User: The target is a DUF2187 domain-containing protein from Ligilactobacillus apodemi.

Target sequence: MDKMEKRKVRRTEEKFEVSAEGKPYVKGTHVEFTYKRHKFTGIIEKQLRNSAIIVFDPEFADSYIALELKQRIVISYAKMKIIVA

Starting nanobody, numbered sequentially along the chain: QVQLVESGGGLVQAGDSLTLSCAASGRTDSIYYMGWFRQHPGKEREFVASIDWYDGRTYYADSVKGRFTISRDDVKNMVYLQMNSLKPEDTAVYYCAASNSGAPRPRESYVDYWGQGTQVTVSS

Predicted structure:
Amino acid sequence: MDKMEKRKVRRTEEKFEVSAEGKPYVKGTHVEFTYKRHKFTGIIEKQLRNSAIIVFDPEFADSYIALELKQRIVISYAKMKIIVA
Amino acid sequence: QVQLVESGGGLVQAGDSLTLSCAASGRTDSIYYMGWFRQHPGKEREFVASIDWYDGRTYYADSVKGRFTISRDDVKNMVYLQMNSLKPEDTAVYYCAASNSGAPRPRESYVDYWGQGTQVTVSS
């Protein structure tokens, strides 16, 4: 199989395709994560290939970090965990 | 690990003032919020006040706003709760709390370290 052809197809799909690691983290999933050694929770707003855009839960919204980031943060799937209510 | 030691509790009369102190020691570099909870007899601990480690913003429970003031001394790793115009309903065990979590008014479950508690009793 041609390496150049595989790379072209993979790069195109990576732009628009969620990785296998990311599949459980669909929009609306409640997650916990750490940023700058601090714990947060939030809701997945959008999946990217290896990371997701998370909106901070309301209980964090007045924090210094959430205000600086305007309530949204990009976190890799490897650095978050699903919260089961 | 972080150790928290409270002091300054006691018995006072309604209308009096009292200052609680909390000394933090150990690995304090991950703390986001320090503050105070209190526990009335037979009830769960409730949030009283907190202070943001980054910018020093303060947060208060509605029941104490305007009467209590939280402050800190960054050099000494001390947090203070100035309690003015004390009422009998302020009678509780007061706990120093530290949280690594980014919640300004952390739920009890988000508190990572607790002090031993200090009794405040306000007689009518």
């Amino acid at each position: 199989m041609d390496k150049m052809e595989k790379r072209k197809v993979r790069r195109t799909e990576e732009k628009f395709e969620v990785s296998a690691e990311g599949k459980p983290y669909v929009k609306g999933t409640h997650v916990e994560f750490t940023y700058k050694r601090h714990k947060f929770t939030g809701i997945i707003e959008k999946q990217l290939r290896n990371s997701a855009i998370i909106v901070f839960d309301p209980e964090f919204a007045d924090s210094y970090i959430a205000l600086e980031l305007k309530q949204r943060i990009v976190i890799s799937y490897a650095k978050m965990k699903i919260i089961v209510a | 690990q972080v150790q928290l030691v409270e002091s300054g509790g006691g018995l006072v009369q309604a209308g009096d003032s009292l200052t609680l102190s909390c000394a933090a020691s150990g690995r304090t570099d991950s703390i986001y919020y320090m503050g105070w909870f209190r526990q009335h007899p037979g009830k769960e601990r409730e949030f009283v006040a907190s202070i943001d480690w980054y910018d020093g913003r303060t947060y208060y429970a509605d029941s104490v706003k305007g009467r209590f003031t939280i402050s800190r001394d960054d050099v000494k790793n001390m947090v203070y709760l100035q309690m003015n115009s004390l009422k009998p309903e302020d009678t509780a065990v007061y706990y120093c709390a530290a949280s690594n979590s980014g919640a300004p008014r952390p739920r009890e479950s988000y508190v990572d370290y607790w002090g031993q508690g200090t009794q405040v009793t306000v007689s009518s």

All structures and binding outcomes here are computed predictions, not measurements.

Would Y32F, G102A and P104R make predicted binding weaker or stronger than at the start?

Expert: Much weaker, most likely. Binder Tyr32 hydrogen-bonds to the backbone of target Tyr64 and Ile65, and Phe lacks its hydroxyl. Binder Gly102 and Pro104, in CDR3, meet target Lys39 and Asp62. The variant has no reliable pose, so the cause is unclear.

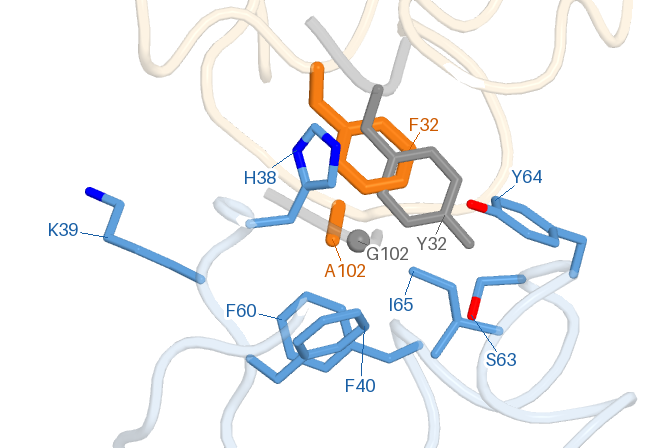
Y32F and G102A near target His38, Lys39 and Ile65, with old side chains gray, new ones orange and target residues blue. Dashes in these pictures mark polar contacts in a single prediction; only those that persist from model to model count as bonds in the text.

User: True or false: Y54R, R57L and R107K lower predicted binding.

Expert: True, sharply. The original side chains hydrogen-bond to target His38 and Asp62 and pair with Glu59, respectively. The model cannot place the variant confidently, so the start remains the working design.

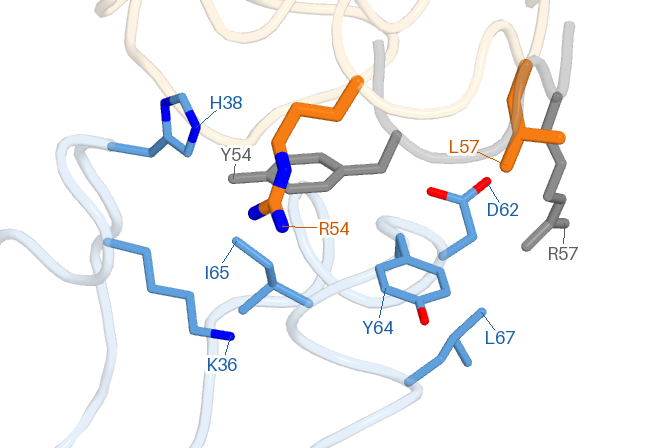
Y54R and R57L near target His38, Asp62 and Tyr64.

User: Should S101W, R107N and Y110N count as a predicted gain?

Expert: Yes, and this becomes the working design. In CDR3, Ser101 only grazes the target, whereas Trp101 lies against target Glu32, Lys39, Phe40, Thr41 and Phe60. Its broad ring may bury enough surface to outweigh losing binder Arg107's salt bridge and Tyr110's packing, though no edit is tested alone.

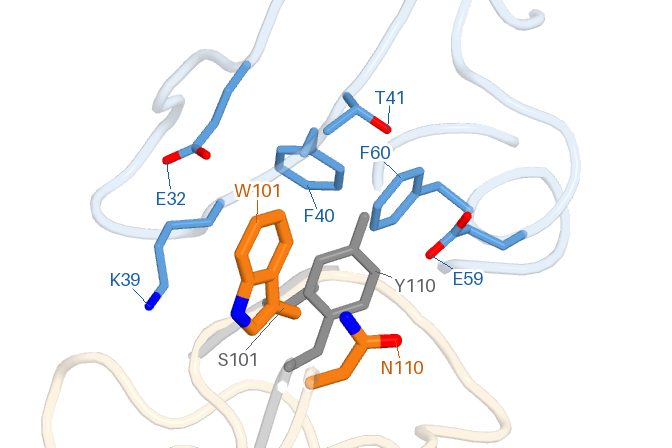
S101W and Y110N near target Phe40, Glu59 and Phe60.

User: Is predicted binding better after Y33M, Y59R and G102A, or not?

Expert: Not. It is far worse. Binder Ala102 keeps the backbone bond to target Lys39 and adds contact with Phe40. However, the binder's Met33 and Arg59 hold nothing steadily, and its Tyr32 loses Phe40. These changes hardly explain so large a drop.

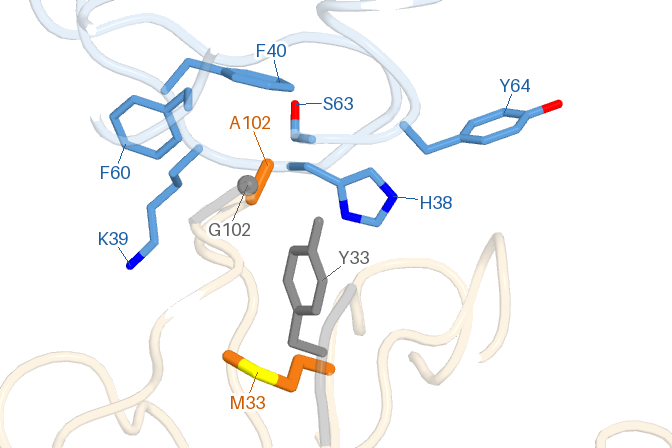
G102A and Y33M near target Lys39, Phe40 and Tyr64.

User: Rate S30L, N100D and N110Y: helps, hurts or neutral?

Expert: Hurts predicted binding badly. In CDR1, Leu30 loses Ser30's backbone bond to target His38. Binder Asp100 bonds to target His38 and Lys39, and Tyr110 regains Glu59 and Phe60, so added contacts do not guarantee improvement.

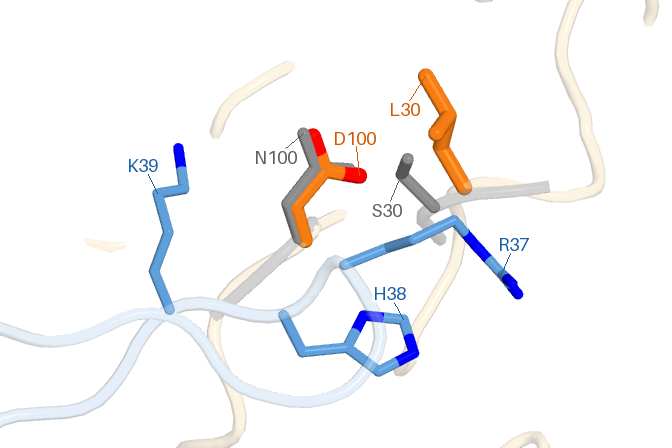
N100D and S30L near target Arg37, His38 and Lys39.

User: Weaker or stronger with D52V, W101E and G102I?

Expert: Far weaker in the prediction, with no dependable pose. Binder Asp52 only brushes target Tyr64. Plausibly, Glu cannot replace binder Trp101's broad packing, and branched Ile crowds the backbone pairing with target Lys39.

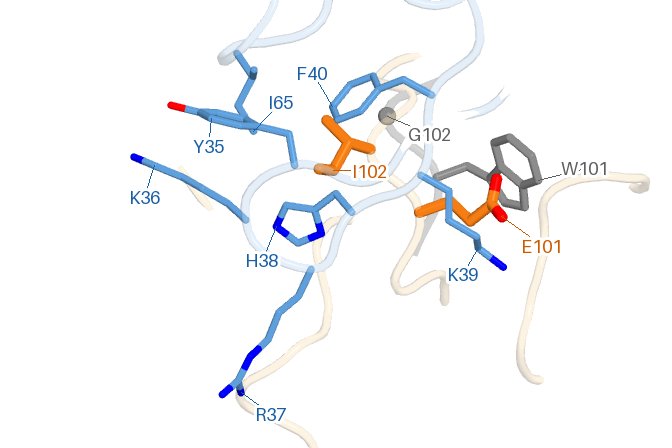
G102I and W101E, laid onto the earlier pose, near target His38, Lys39 and Phe40.

User: True or false: I31L, Y33F and P104R bind less tightly than the working design.

Expert: True, as modelled. Binder Leu31 still skims target His38, and Phe33 makes no lasting contact. Replacing Pro104 gains a salt bridge to target Asp62 but gives up Ser63, while binder Tyr32 loses Phe40 and Ile65. Proline's rigidity may help seat CDR3.

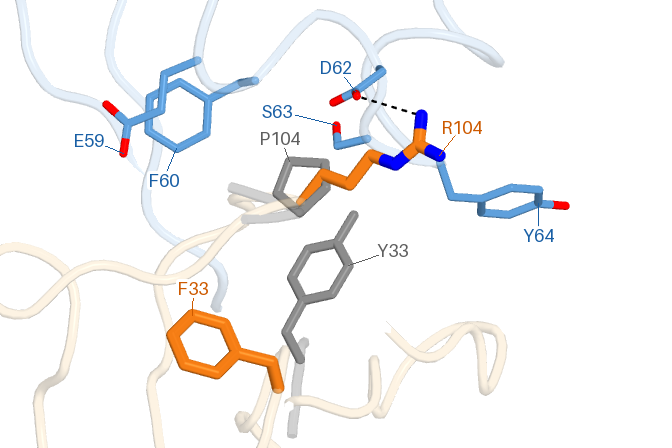
P104R and Y33F near target Asp62, Ser63 and Tyr64.

User: Are Y32H, Y54V and Y59G expected to gain binding?

Expert: No, they are expected to lose a great deal. Binder His32 still meets target His38 and Tyr64, but not Phe40 or Ile65. Binder Val54 keeps only Tyr64, and both CDR2 bonds to target Asp62 vanish. The smaller side chains probably leave this patch poorly covered.

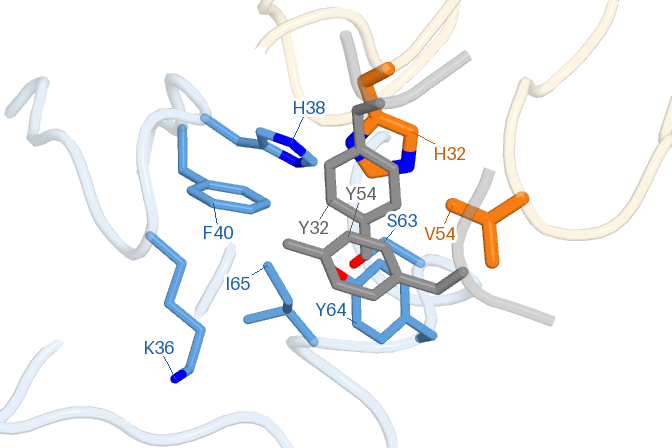
Y32H and Y54V near target His38, Tyr64 and Ile65.

User: Is binding better after D52F, P104Y and D112W?

Expert: No, it is predicted to be much worse, and no trustworthy pose emerges. Three bulky rings arrive together, removing the binder's proline beside target Ser63 and its acidic partner for target Lys39.

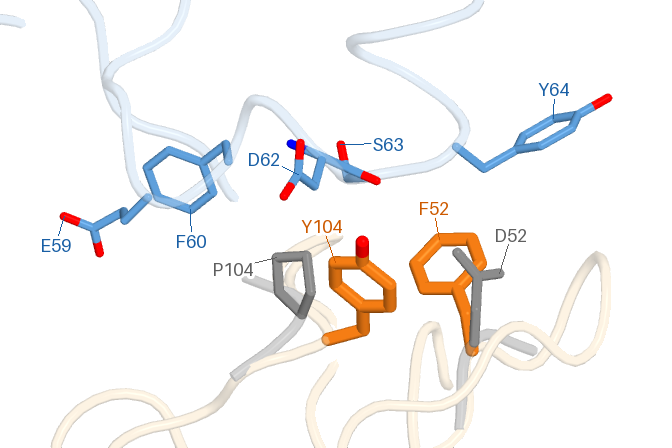
P104Y and D52F, laid onto the earlier pose, near target Asp62, Ser63 and Tyr64.

User: How do Y32W, Y33Q and G102A rate?

Expert: They hurt computed binding. Binder Trp32 touches target His38, Ser63 and Tyr64 but lacks tyrosine's backbone bonds, so ring size alone seems insufficient. Binder Gln33 has no steady partner, Ala102 again reaches target Phe40, and binder Arg57 and Pro104 release target Asp62.

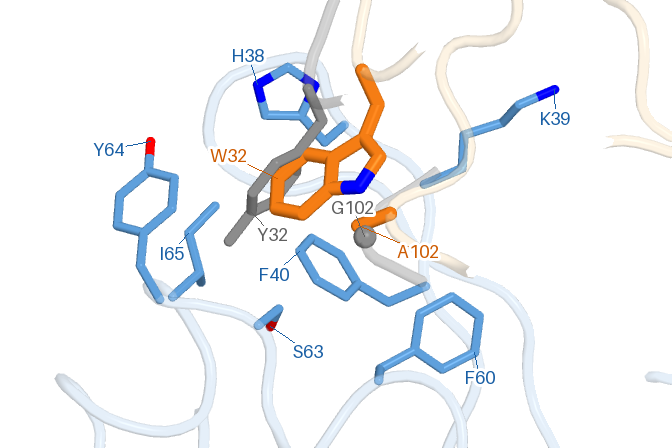
Y32W and G102A near target His38, Phe40 and Tyr64.

User: Would S30N, I31L and N100R bind weaker or stronger?

Expert: Weaker, the model suggests. Binder Asn30 keeps the bond to target His38 and adds contact with Arg37, while Leu31 changes little. Binder Arg100 keeps its backbone pairing but puts a positive charge beside target Lys39, which may repel it.

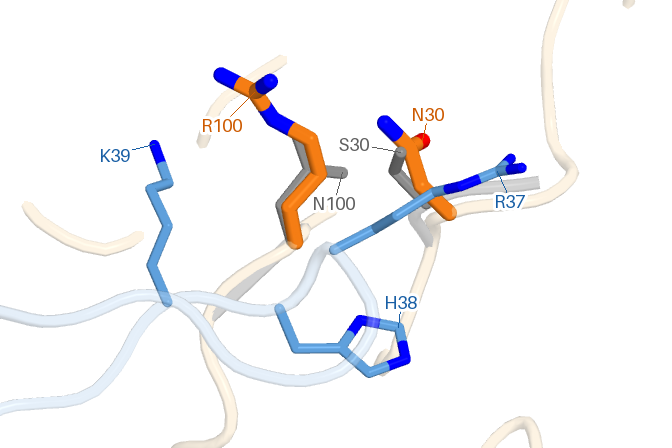
N100R and S30N near target Arg37, His38 and Lys39.

User: True or false: S30K, Y32N and G102A weaken binding.

Expert: False; predicted binding is roughly equal, and the working design stays. The pose shifts. Binder Asn32 bonds to the backbone of target Arg37 and Lys39, and Ala102 nestles against target His38, Phe40 and Phe60. This may offset binder Lys30 disengaging and Asp29 losing its salt bridge to target Arg37.

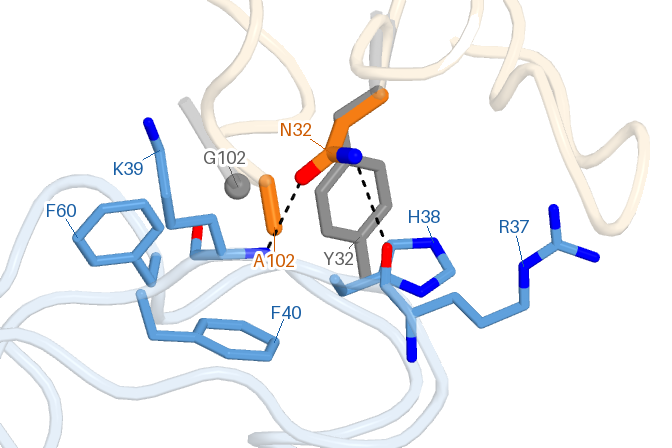
Y32N and G102A near target Arg37, His38 and Lys39, with the old binder laid onto the new pose.

User: Do D29N, Y32V and Y54H make a gain-of-binding variant?

Expert: No, a predicted loss. Neutral Asn29 trades the binder's salt bridge to target Arg37 for a backbone bond. Binder Val32 keeps only target His38, and His54 merely grazes Arg37, so neither covers Tyr64 and Ile65 as the tyrosines do.

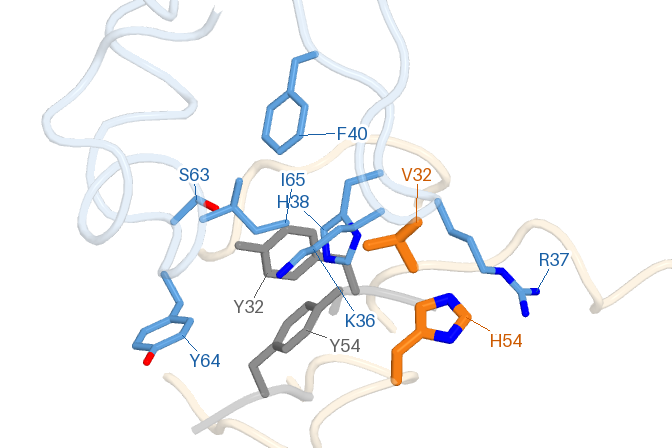
Y32V and Y54H near target Arg37, His38 and Ile65.

User: Is binding better after Y33N, Y59K and R105Y, or not?

Expert: Better, by prediction, and this becomes the working design. None of the new side chains holds the target steadily, and binder Tyr59's bond to target Asp62 goes. Binder Gly102 gains a backbone bond to target Ser63 and Asp29 settles against Arg37, though binder Tyr32 loses some contacts. The benefit may be indirect; the contacts do not settle it.

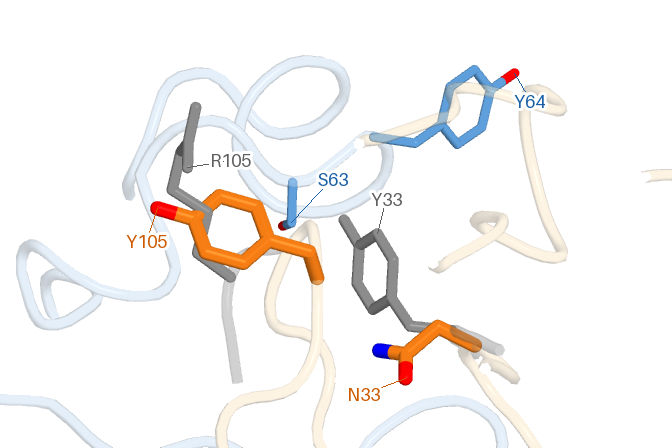
Y33N and R105Y near target Ser63 and Tyr64.

User: Rate R27K, D29N and D112L.

Expert: They hurt greatly in the model. Binder Lys27 avoids Arg27's closeness to the like-charged target Arg37, but the other edits remove the salt bridges to target Arg37 and Lys39, a likely cost. Binder Trp101 also slips from target Glu32 and Phe40 toward Glu59.

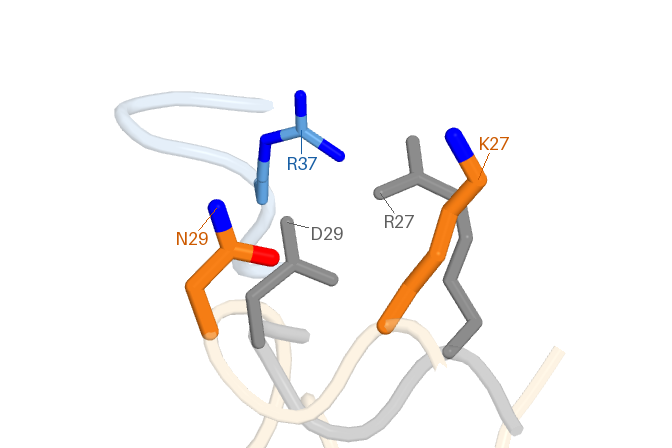
D29N and R27K near target Arg37.

User: Weaker or stronger with I31L, Y32H and D55V?

Expert: Most likely far weaker. Binder Leu31 stays peripheral and Val55 gains contact with target Tyr64. But binder His32 keeps only target His38, losing Ile65 and the Tyr64 backbone bond, perhaps for lack of reach. Binder Gly102 also releases target Ser63.

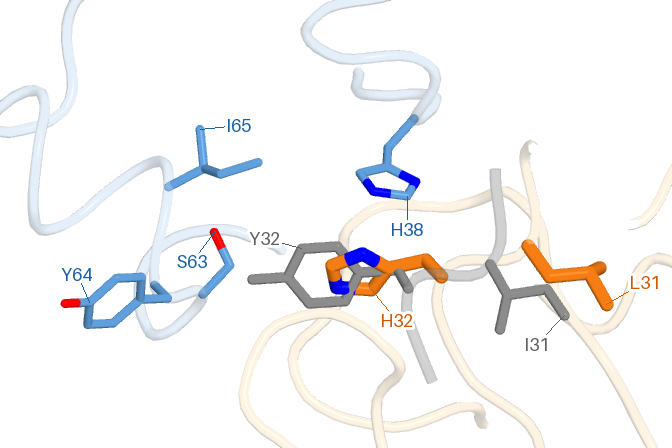
Y32H and I31L near target His38, Tyr64 and Ile65.

User: True or false: R27L, S30T and R57K reduce binding.

Expert: True, with a steep predicted fall. Binder Arg27 sits near target Arg37, while Ser30 and Arg57 bond to target His38 and Asp62. Thr and Lys are conservative replacements, but without a credible pose the loss stays unexplained.

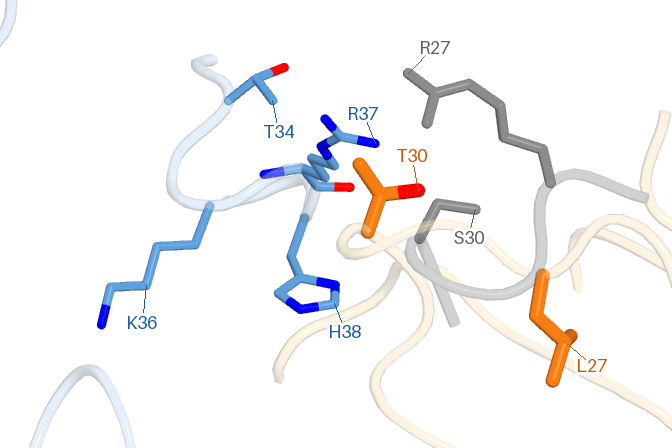
S30T and R27L, laid onto the earlier pose, near target Arg37 and His38.

User: Should S30R, Y32R and A103I be considered a gain?

Expert: No, computed binding drops heavily and the pose is uncertain. Two arginines may be unwelcome near target Arg37 and His38, and Ile may be too bulky where binder Ala103 meets target Phe60.

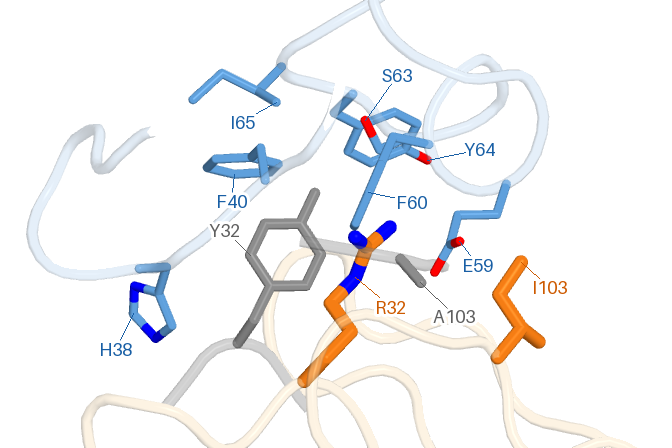
Y32R and A103I near target His38, Phe60 and Ile65.

User: Is binding better after R27S, N100G and D112E?

Expert: No, it is predicted to be far worse. Binder Ser27 has no stable contact, while Gly100 and Glu112 preserve the backbone pairing and salt bridge with target Lys39. The contacts do not explain this, though glycine might loosen CDR3.

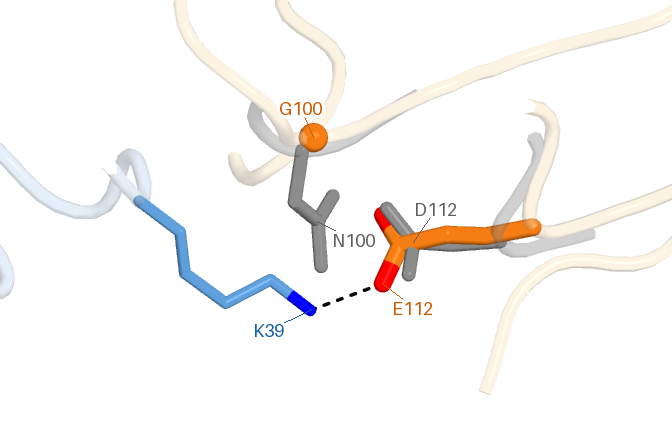
N100G and D112E near target Lys39.

User: Which design is best overall, and what does this target want?

Expert: The best carries S101W, R107N, Y110N, Y33N, Y59K and R105Y. It has a confident modelled interface and far better predicted binding than the start.

Final sequence: QVQLVESGGGLVQAGDSLTLSCAASGRTDSIYNMGWFRQHPGKEREFVASIDWYDGRTKYADSVKGRFTISRDDVKNMVYLQMNSLKPEDTAVYYCAASNWGAPYPNESNVDYWGQGTQVTVSS

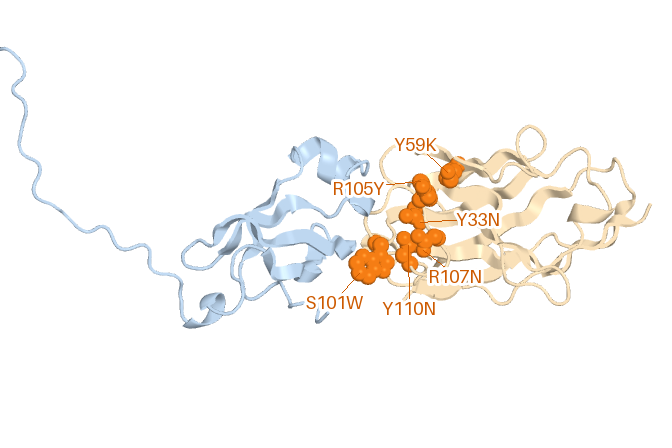
The whole final complex, target pale blue and binder pale orange, with side chains that differ from the start as orange spheres.

The predictions favor a CDR3 that pairs its backbone with the target's strand at Lys39, through binder Asn100 and Gly102. They favor a broad aromatic at binder position 101 over target Phe40 and Phe60, followed by compact Ala103 and Pro104.

Binder tyrosines at 32 and 54 suit target His38, Tyr64 and Ile65, combining packing with hydrogen bonds, although Asn32 is tolerated in a shifted pose. Binder Asp29 and Asp112 complement target Arg37 and Lys39, while binder Ser30 and Arg57 bond to target His38 and Asp62.

The predictions generally disfavor removing those acids, adding positive charge beside target Lys39, shrinking both tyrosines, or putting bulk at binder positions 102 to 104. Since edits always come in groups, each preference is an inference.